The binder covers a patch of a bacterial nuclear transport factor 2 family protein, where a helical stretch and the loop after it lie alongside strands bearing aromatic and charged side chains. The binder is an antibody Fv, numbered sequentially along each chain. All structures and binding outcomes here are computed, and none has been measured in an assay.

Target sequence: MTRAEQVGLAWEKAYMRGDYSSIEELLHPDYICFDHRMGMEVDFEAEKSLVKTVSQFLTLSTLKILYENDDVMVGLVFSKYKEVPPRFMASMITGHFKDGKLFRNEIVREVLDYDPAETRDWNWEDYE

Starting heavy and light chains: VH: QVQLQQSGAELARPGASVKLSCKASGYEFEVPIMNWVKQRTGQGLEWIGEIGEWKQDVYYNEKFKGKATLTADKSSSTAYMQLSSLTSEDSAVYFCTREAFDFDDGFLFFKYWGQGTLVTVSA VL: QAVVTQESALTTSPGETVTLTCRSSTGKSNVDQLGNWVQEKPDHLFTGLIGGMSMEVPGVPARFSGSLIGDKAALTITGAQTEDEAIYFCALLIGDEWVFGGGTKLTVL

A model of the two together, with the target as the first chain:
Amino acid sequence: MTRAEQVGLAWEKAYMRGDYSSIEELLHPDYICFDHRMGMEVDFEAEKSLVKTVSQFLTLSTLKILYENDDVMVGLVFSKYKEVPPRFMASMITGHFKDGKLFRNEIVREVLDYDPAETRDWNWEDYE
Amino acid sequence: QVQLQQSGAELARPGASVKLSCKASGYEFEVPIMNWVKQRTGQGLEWIGEIGEWKQDVYYNEKFKGKATLTADKSSSTAYMQLSSLTSEDSAVYFCTREAFDFDDGFLFFKYWGQGTLVTVSA
Amino acid sequence: QAVVTQESALTTSPGETVTLTCRSSTGKSNVDQLGNWVQEKPDHLFTGLIGGMSMEVPGVPARFSGSLIGDKAALTITGAQTEDEAIYFCALLIGDEWVFGGGTKLTVL
Repeated sequence: MTRAEQVGLAWEKAYMRGDYSSIEELLHPDYICFDHRMGMEVDFEAEKSLVKTVSQFLTLSTLKILYENDDVMVGLVFSKYKEVPPRFMASMITGHFKDGKLFRNEIVREVLDYDPAETRDWNWEDYE
Repeated sequence: QVQLQQSGAELARPGASVKLSCKASGYEFEVPIMNWVKQRTGQGLEWIGEIGEWKQDVYYNEKFKGKATLTADKSSSTAYMQLSSLTSEDSAVYFCTREAFDFDDGFLFFKYWGQGTLVTVSA
Repeated sequence: QAVVTQESALTTSPGETVTLTCRSSTGKSNVDQLGNWVQEKPDHLFTGLIGGMSMEVPGVPARFSGSLIGDKAALTITGAQTEDEAIYFCALLIGDEWVFGGGTKLTVL
């Protein structure tokens, strides 16, 4: 399991299981997340608060690692929001490492007009 | 419009319990999150805890563990708070309050408020 | 136990700009928060004004804005109006718990 794969699973545990212990071990003390849709930087404690709230109505797919090296990771993840009808998003996430720890995440996300699970070899029940 | 309707005033004796309710309507999301807040005159606001309807996850202010018990009924969109072992320190107005979420704007914690329920604990 | 501190009272006049502040006694995590600002008008009429990561709030007059000033969350009312006379509470997330400030009584004369 690569470092990028470990980061992806750690966030999955946080979102889907309320277990933040794995991600806390992987973060640099100066970690910052930037969401390009909201246009704001947040630290881990603020991000954790958002995750705790969103997890009440969000299902997150596994982060697919598209590229990684010692300095950077790039992944793709999908989310389903439990609205009626449900809404779907795709998120491209870049992670930047410093001293072997995740130092900065940047998120570009887009609302989808289709269910991303319909064309893939997984389904939302696998992650619920 | 999101509306939060709370149950009526309570008059209780020390040592008793009361159960307050908060019914939500106009809610867009399937899984609501409800917070409870205490206000004593001149003491400001104290966050009691929150409950998520879908997962039934409850998070308490440490001060209120053992005092307050949060529950919810998803089918009626109603959240409840039971206060136990009442003392004069529990005399206050209690509010339910709900977050709002928007994909672009993010979260507005404590956006919508109920009208409050007065609890009076007489000697 | 963390304490959230606000001015106890402020006085302003119609048309003036006033800034309310909110500060945690502890924790670096509170420096990055915009603060969650709540207005209380007579008869326990509470309304959320500014929340978490949101800079713009639907249904709230544009004269209300949130910001960070150093280690403080701030609520600015640009061009205060007489109906803005109210008590303003700030809430900050400290650890896993929300902590409200004591409230600021704003008088508009």

At the start, heavy Ile33, Trp54, Phe101 and Phe107 gather around target Phe57, while heavy Phe103 lies against target Tyr81 and its neighbours. Salt bridges join heavy Asp104 to target Arg37 and light Asp96 to target Lys52.

## Variant 1: heavy position 99

The predicted outcome of swapping heavy glutamate 99 to threonine is a gain in binding over the starting design. Neither side chain at this CDR-H3 position keeps steady contact with the target, so the contacts do not explain the gain. Removing a charge may help the loop settle. The swap is carried forward.

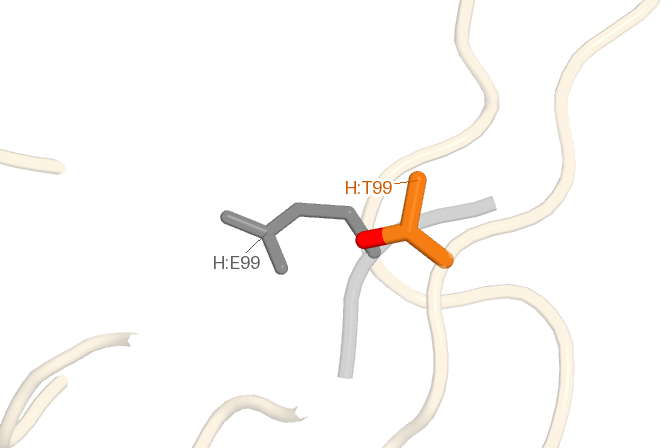
Heavy glutamate 99 to threonine, with the old side chain gray, the new one orange, and no target residue (blue in other close-ups) near enough to draw. The close-ups each come from a single predicted structure, whose polar contacts are dashed; the description keeps to bonds found in a majority of the models.

## Variant 2: heavy positions 56 and 57

With heavy glutamine 56 to glycine and heavy aspartate 57 to isoleucine, the binder is predicted to hold the target more tightly than the best design so far. Heavy position 56, in CDR-H2, has no lasting contact before or after. Heavy Asp57 hydrogen-bonds to target Gln56, which the isoleucine only grazes, but heavy Glu50 and the backbone of heavy Gly52 take over as partners for that glutamine. The loop may accommodate it better this way, though neither swap can be credited alone. Both are kept.

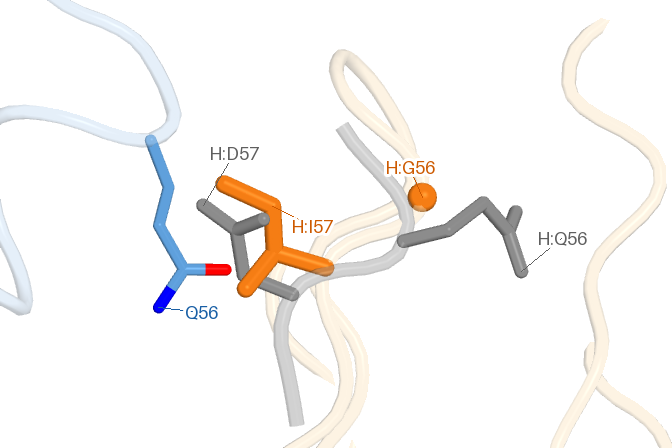
Heavy glutamine 56 to glycine and aspartate 57 to isoleucine, beside target Gln56.

## Variant 3: heavy positions 104 and 106, light position 96

The binder with heavy aspartate 104 to tryptophan, heavy glycine 106 to tyrosine and light aspartate 96 to arginine is expected to bind far less avidly than the best design so far. The model cannot place it reliably, so its contacts are unknown. The swaps remove the acidic partners of target Arg37 and Lys52, add bulky rings to CDR-H3, and put a positive charge where the lysine's partner was. Any of these could contribute, and all three swaps are dropped.

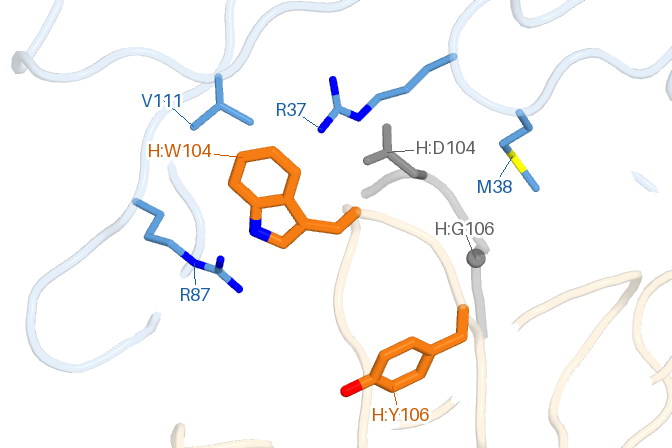
Heavy aspartate 104 to tryptophan and glycine 106 to tyrosine, with target Arg37, Met38, Arg87 and Val111.

## Variant 4: heavy position 30

Swapping heavy glutamate 30 to proline brings a predicted loss of binding. Both residues at this CDR-H1 position merely brush the target loop around Glu83. Elsewhere, heavy Lys55 gains backbone partners, but heavy Phe103 loses its backbone hydrogen bond to target Arg109 and heavy Asp104 its salt bridge to target Arg37. Proline's restricted backbone may disturb how the neighbouring loops sit. Glutamate stays.

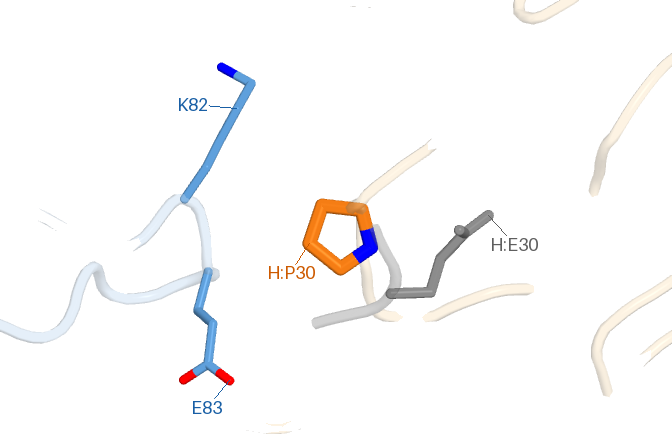
Heavy glutamate 30 to proline near target Lys82 and Glu83, with the old binder laid onto the new pose.

## Variant 5: heavy positions 29 and 33, light position 31

With heavy phenylalanine 29 to serine, heavy isoleucine 33 to valine and light valine 31 to glycine, the binder is modelled to bind much like the best design so far. Heavy Phe29 rests against target Arg87, whereas serine only skims target Glu83. Heavy Val33 preserves the contacts with target Gln56 and Phe57 and adds Thr53. Light Gly31 gives up faint contacts with target Ser49 and Leu50. New hydrogen bonds from CDR-H2 may offset the smaller side chains. The variant is not adopted.

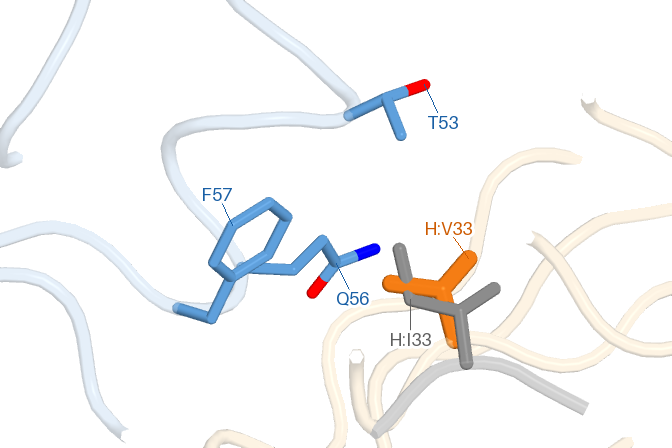
Heavy isoleucine 33 to valine, with target Thr53, Gln56 and Phe57.

## Variant 6: heavy position 52

The computed result of heavy glycine 52 to leucine is a large loss of binding, and no dependable arrangement of the complex emerges. The glycine, in CDR-H2, hydrogen-bonds through its backbone to target Gln56. So close an approach probably leaves no room for a branched side chain, or the loop may need a backbone shape that glycine adopts most easily. Glycine is retained.

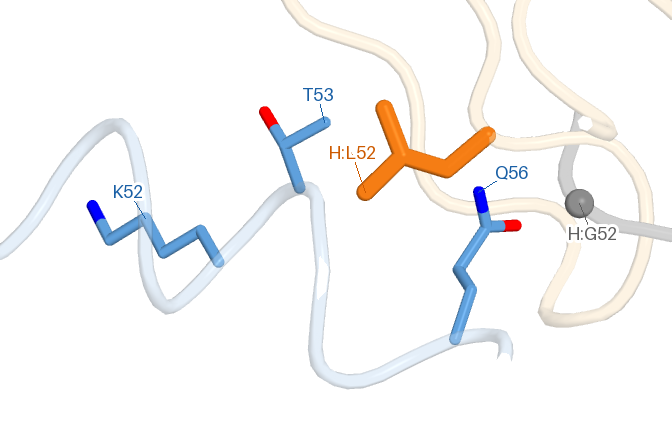
Heavy glycine 52 to leucine, with target Lys52, Thr53 and Gln56.

## Variant 7: heavy positions 31 and 107, light position 30

With heavy valine 31 to leucine, heavy phenylalanine 107 to serine and light asparagine 30 to serine, the binder is predicted to hold the target more loosely. Heavy Leu31 keeps target Phe57 and also reaches Glu83. Heavy Phe107 covers target Leu50, Thr53, Val54 and Phe57, a largely nonpolar surface that serine leaves and heavy Leu108 only partly takes over. The light swap loses a backbone hydrogen bond with target Ala46. The missing ring is a plausible cause, but it is not tested alone. None of these swaps is kept.

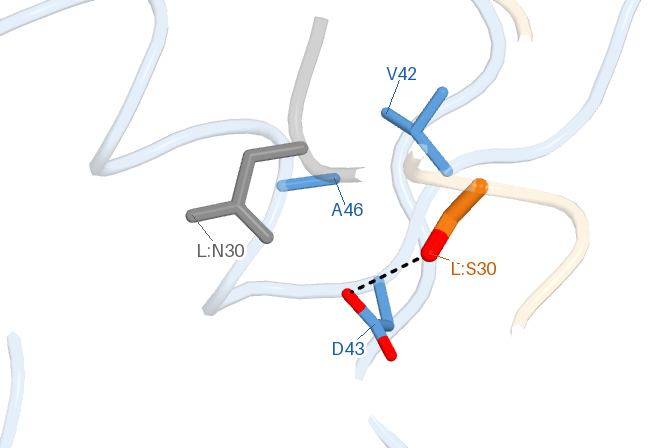
Light asparagine 30 to serine near target Val42, Asp43 and Ala46, with the old binder laid onto the new pose.

## Variant 8: heavy position 33

The binder with heavy isoleucine 33 to leucine should, by prediction, bind about as avidly as the best design so far. Both side chains lie against target Gln56 and Phe57, and light Val31 picks up a contact with target Ala46. This CDR-H1 site appears to accept aliphatic side chains of differing shape. The design continues with isoleucine.

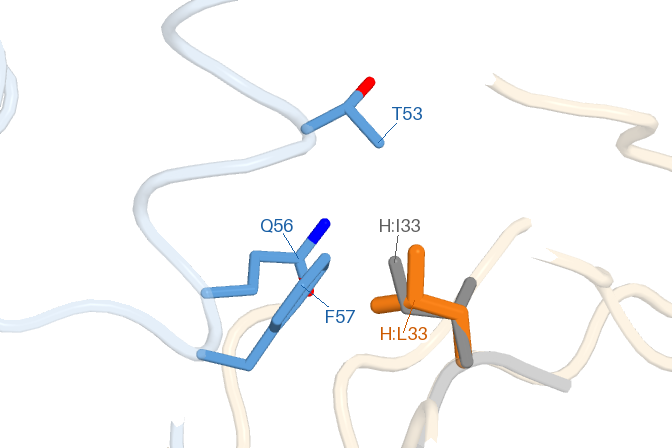
Heavy isoleucine 33 to leucine, with target Thr53, Gln56 and Phe57.

## Variant 9: heavy positions 54 and 101

The predicted outcome of heavy tryptophan 54 to aspartate and heavy phenylalanine 101 to leucine is a loss of binding. The aspartate trades light contacts with target Gln56, Phe57 and Lys82 for a salt bridge to that lysine. The leucine keeps target Tyr81 and adds a backbone hydrogen bond to target Arg87, but no longer reaches Phe57. The new polar links apparently do not make up for removing both rings around target Phe57, although the separate effects are unknown. Both aromatic residues stay.

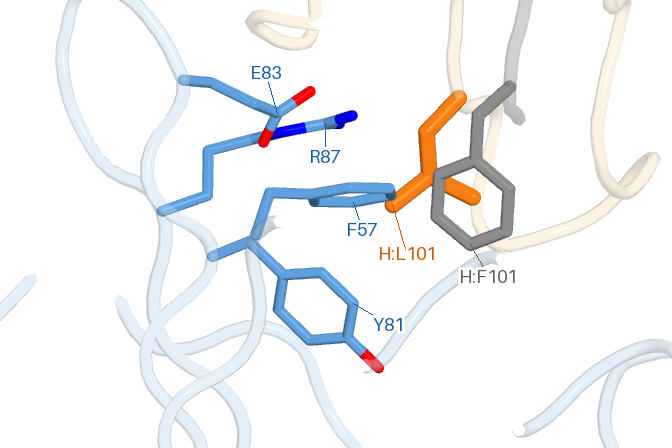
Heavy phenylalanine 101 to leucine, with target Phe57, Tyr81, Glu83 and Arg87.

## Variant 10: heavy position 55

With heavy lysine 55 to threonine, the binder is modelled to grip the target less tightly. The lysine extends from CDR-H2 to hydrogen-bond with the backbone of target Ser55. The shorter threonine bonds to target Gln56 instead, while heavy Glu50 loses its bond to that glutamine and heavy Ile33 leaves target Phe57. Lysine's long, amine-tipped side chain seems better suited to the exposed backbone, and it is retained.

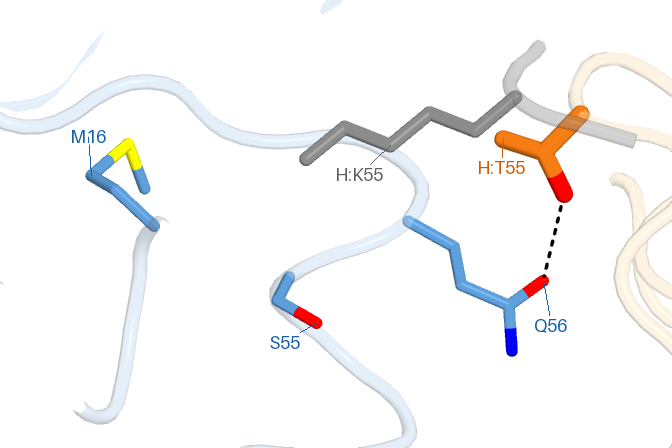
Heavy lysine 55 to threonine, with target Met16, Ser55 and Gln56.

## Variant 11: heavy position 31

The binder with heavy valine 31 to tryptophan is expected to bind less avidly than the best design so far. Valine sits against target Phe57, but the much larger tryptophan finds no stable contact. CDR-H3 picks up polar links to target Glu83 and Arg87, while the hydrogen bonds from heavy Glu50 to target Gln56 and heavy Phe103 to target Arg109 disappear. The ring is probably too big for the space beside Phe57. Valine stays.

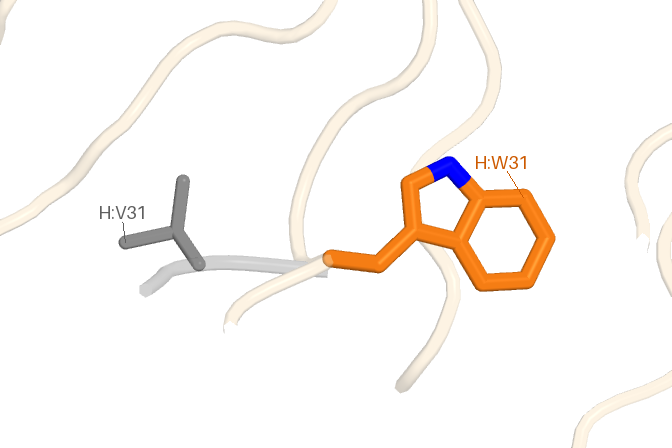
Heavy valine 31 to tryptophan, with the old binder laid onto the new pose and no target residue near enough to draw.

## Variant 12: light position 96

Swapping light aspartate 96 to leucine gives a large predicted gain in binding. The aspartate, in CDR-L3, forms a salt bridge with target Lys52, whereas leucine nestles against target Tyr20, Lys48 and Lys52. The binder shifts on the target: heavy Glu50 leaves target Gln56 to pair with Lys52, and heavy Lys55 reaches the backbone of target Tyr15.

Lysine has a long hydrocarbon stem, so these lysines and the tyrosine can offer a nonpolar surface despite their charges. The gain likely comes from covering it while another acid satisfies Lys52. The swap is carried forward.

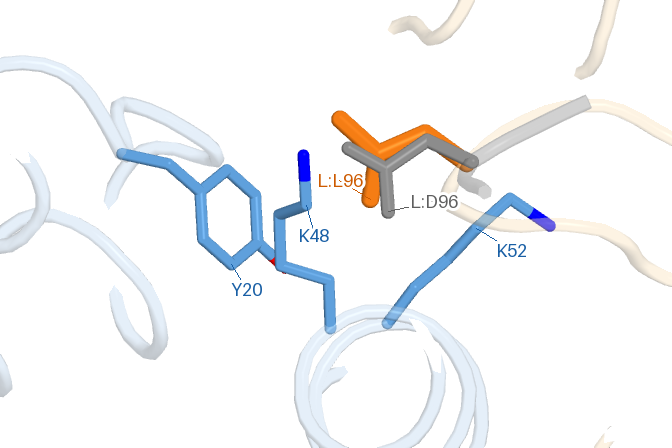
Light aspartate 96 to leucine among target Tyr20, Lys48 and Lys52, with the old binder laid onto the new pose.

## Variant 13: heavy positions 30 and 55

With heavy glutamate 30 to arginine and heavy lysine 55 to tyrosine, the binder is predicted to bind far more loosely. Heavy position 30 remains marginal, though it now brings a positive charge near target Lys82. Heavy Lys55 by this stage hydrogen-bonds to the backbone of target Tyr15, Ser55 and Leu58. Tyrosine keeps only the Leu58 bond among these, adding others to target Thr59 and Lys82, and heavy Trp54 comes away from target Phe57 and Leu58. Losing the lysine may matter, as with threonine, but the arginine could also contribute. Both swaps are discarded.

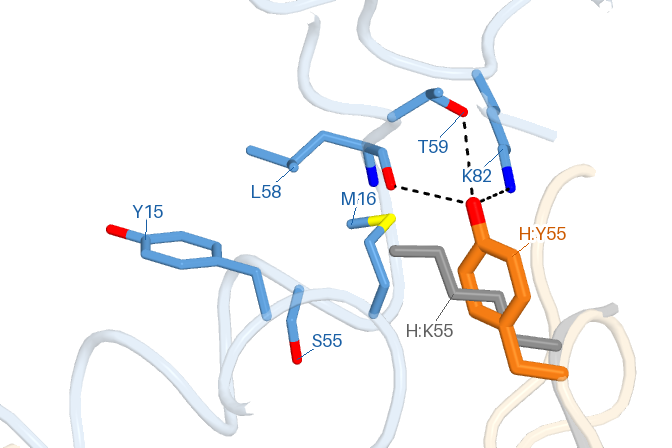
Heavy lysine 55 to tyrosine, with target Tyr15, Met16, Ser55, Leu58, Thr59 and Lys82.

## Variant 14: heavy positions 33 and 106, light position 31

The binder with heavy isoleucine 33 to valine, heavy glycine 106 to glutamate and light valine 31 to methionine is expected to bind more avidly than the best design so far. Heavy Val33 maintains the contacts with target Gln56 and Phe57. The other two positions previously lack steady partners; now heavy Glu106 forms a salt bridge with target Arg109 and light Met31 reaches target Leu50. Heavy Glu50 also regains target Gln56, and a like-charge approach between heavy Asp102 and target Glu83 disappears. These changes plausibly help, but no single swap is isolated. All three are kept.

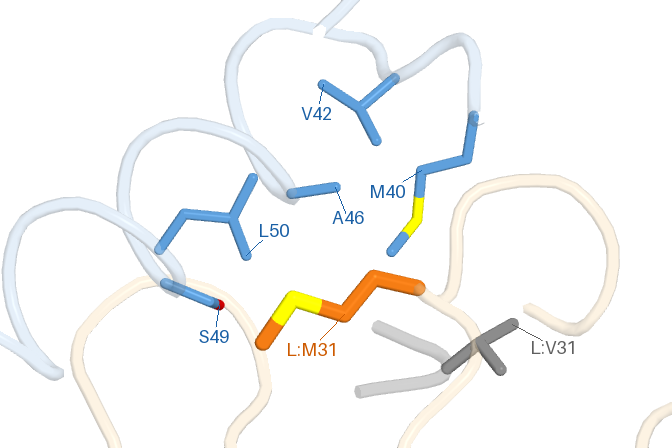
Light valine 31 to methionine, with target Met40, Val42, Ala46, Ser49 and Leu50.

Variant 14 is the best design overall, with a confidently modelled interface and far better predicted binding than the start. It carries heavy Val33, Gly56, Ile57, Thr99 and Glu106, together with light Met31 and Leu96.

Final heavy and light chains: VH: QVQLQQSGAELARPGASVKLSCKASGYEFEVPVMNWVKQRTGQGLEWIGEIGEWKGIVYYNEKFKGKATLTADKSSSTAYMQLSSLTSEDSAVYFCTRTAFDFDDEFLFFKYWGQGTLVTVSA VL: QAVVTQESALTTSPGETVTLTCRSSTGKSNMDQLGNWVQEKPDHLFTGLIGGMSMEVPGVPARFSGSLIGDKAALTITGAQTEDEAIYFCALLIGLEWVFGGGTKLTVL

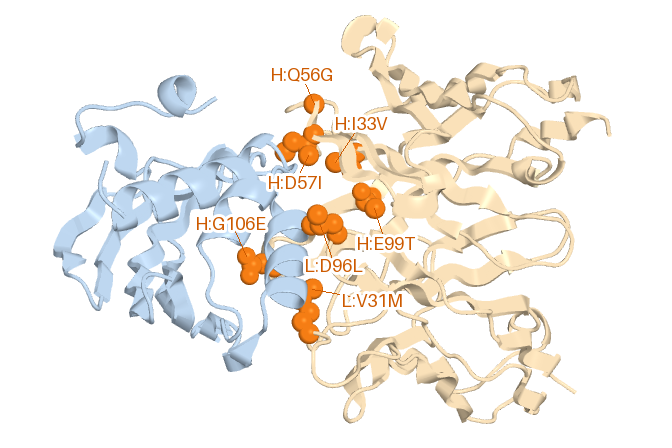
The whole final complex, with the target pale blue, the binder pale orange, and side chains that differ from the start as orange spheres.

The predictions favor nonpolar cover around target Phe57, with aromatic rings at heavy 54 and 101 and modest aliphatic side chains at heavy 31 and 33. Heavy Phe103 extends that cover over target Tyr81 and Met89. On the light chain, the best-supported choice is leucine at 96 against target Tyr20, Lys48 and Lys52; methionine at 31 reaches target Leu50, though its benefit is not isolated. Around these contacts, the favored design keeps glycine at heavy 52, lysine at heavy 55 to meet the target backbone, and acids at heavy 50, 104 and 106 facing target Lys52, Arg87 and Arg109. Uncharged threonine is preferred to glutamate at heavy 99.

The predictions argue against bulk at heavy 52, tryptophan at heavy 31, proline at heavy 30 and replacing heavy Lys55. On the weaker evidence of combined swaps, they also discourage stripping aromatic rings from the interface or crowding heavy 104 and 106 with new ones.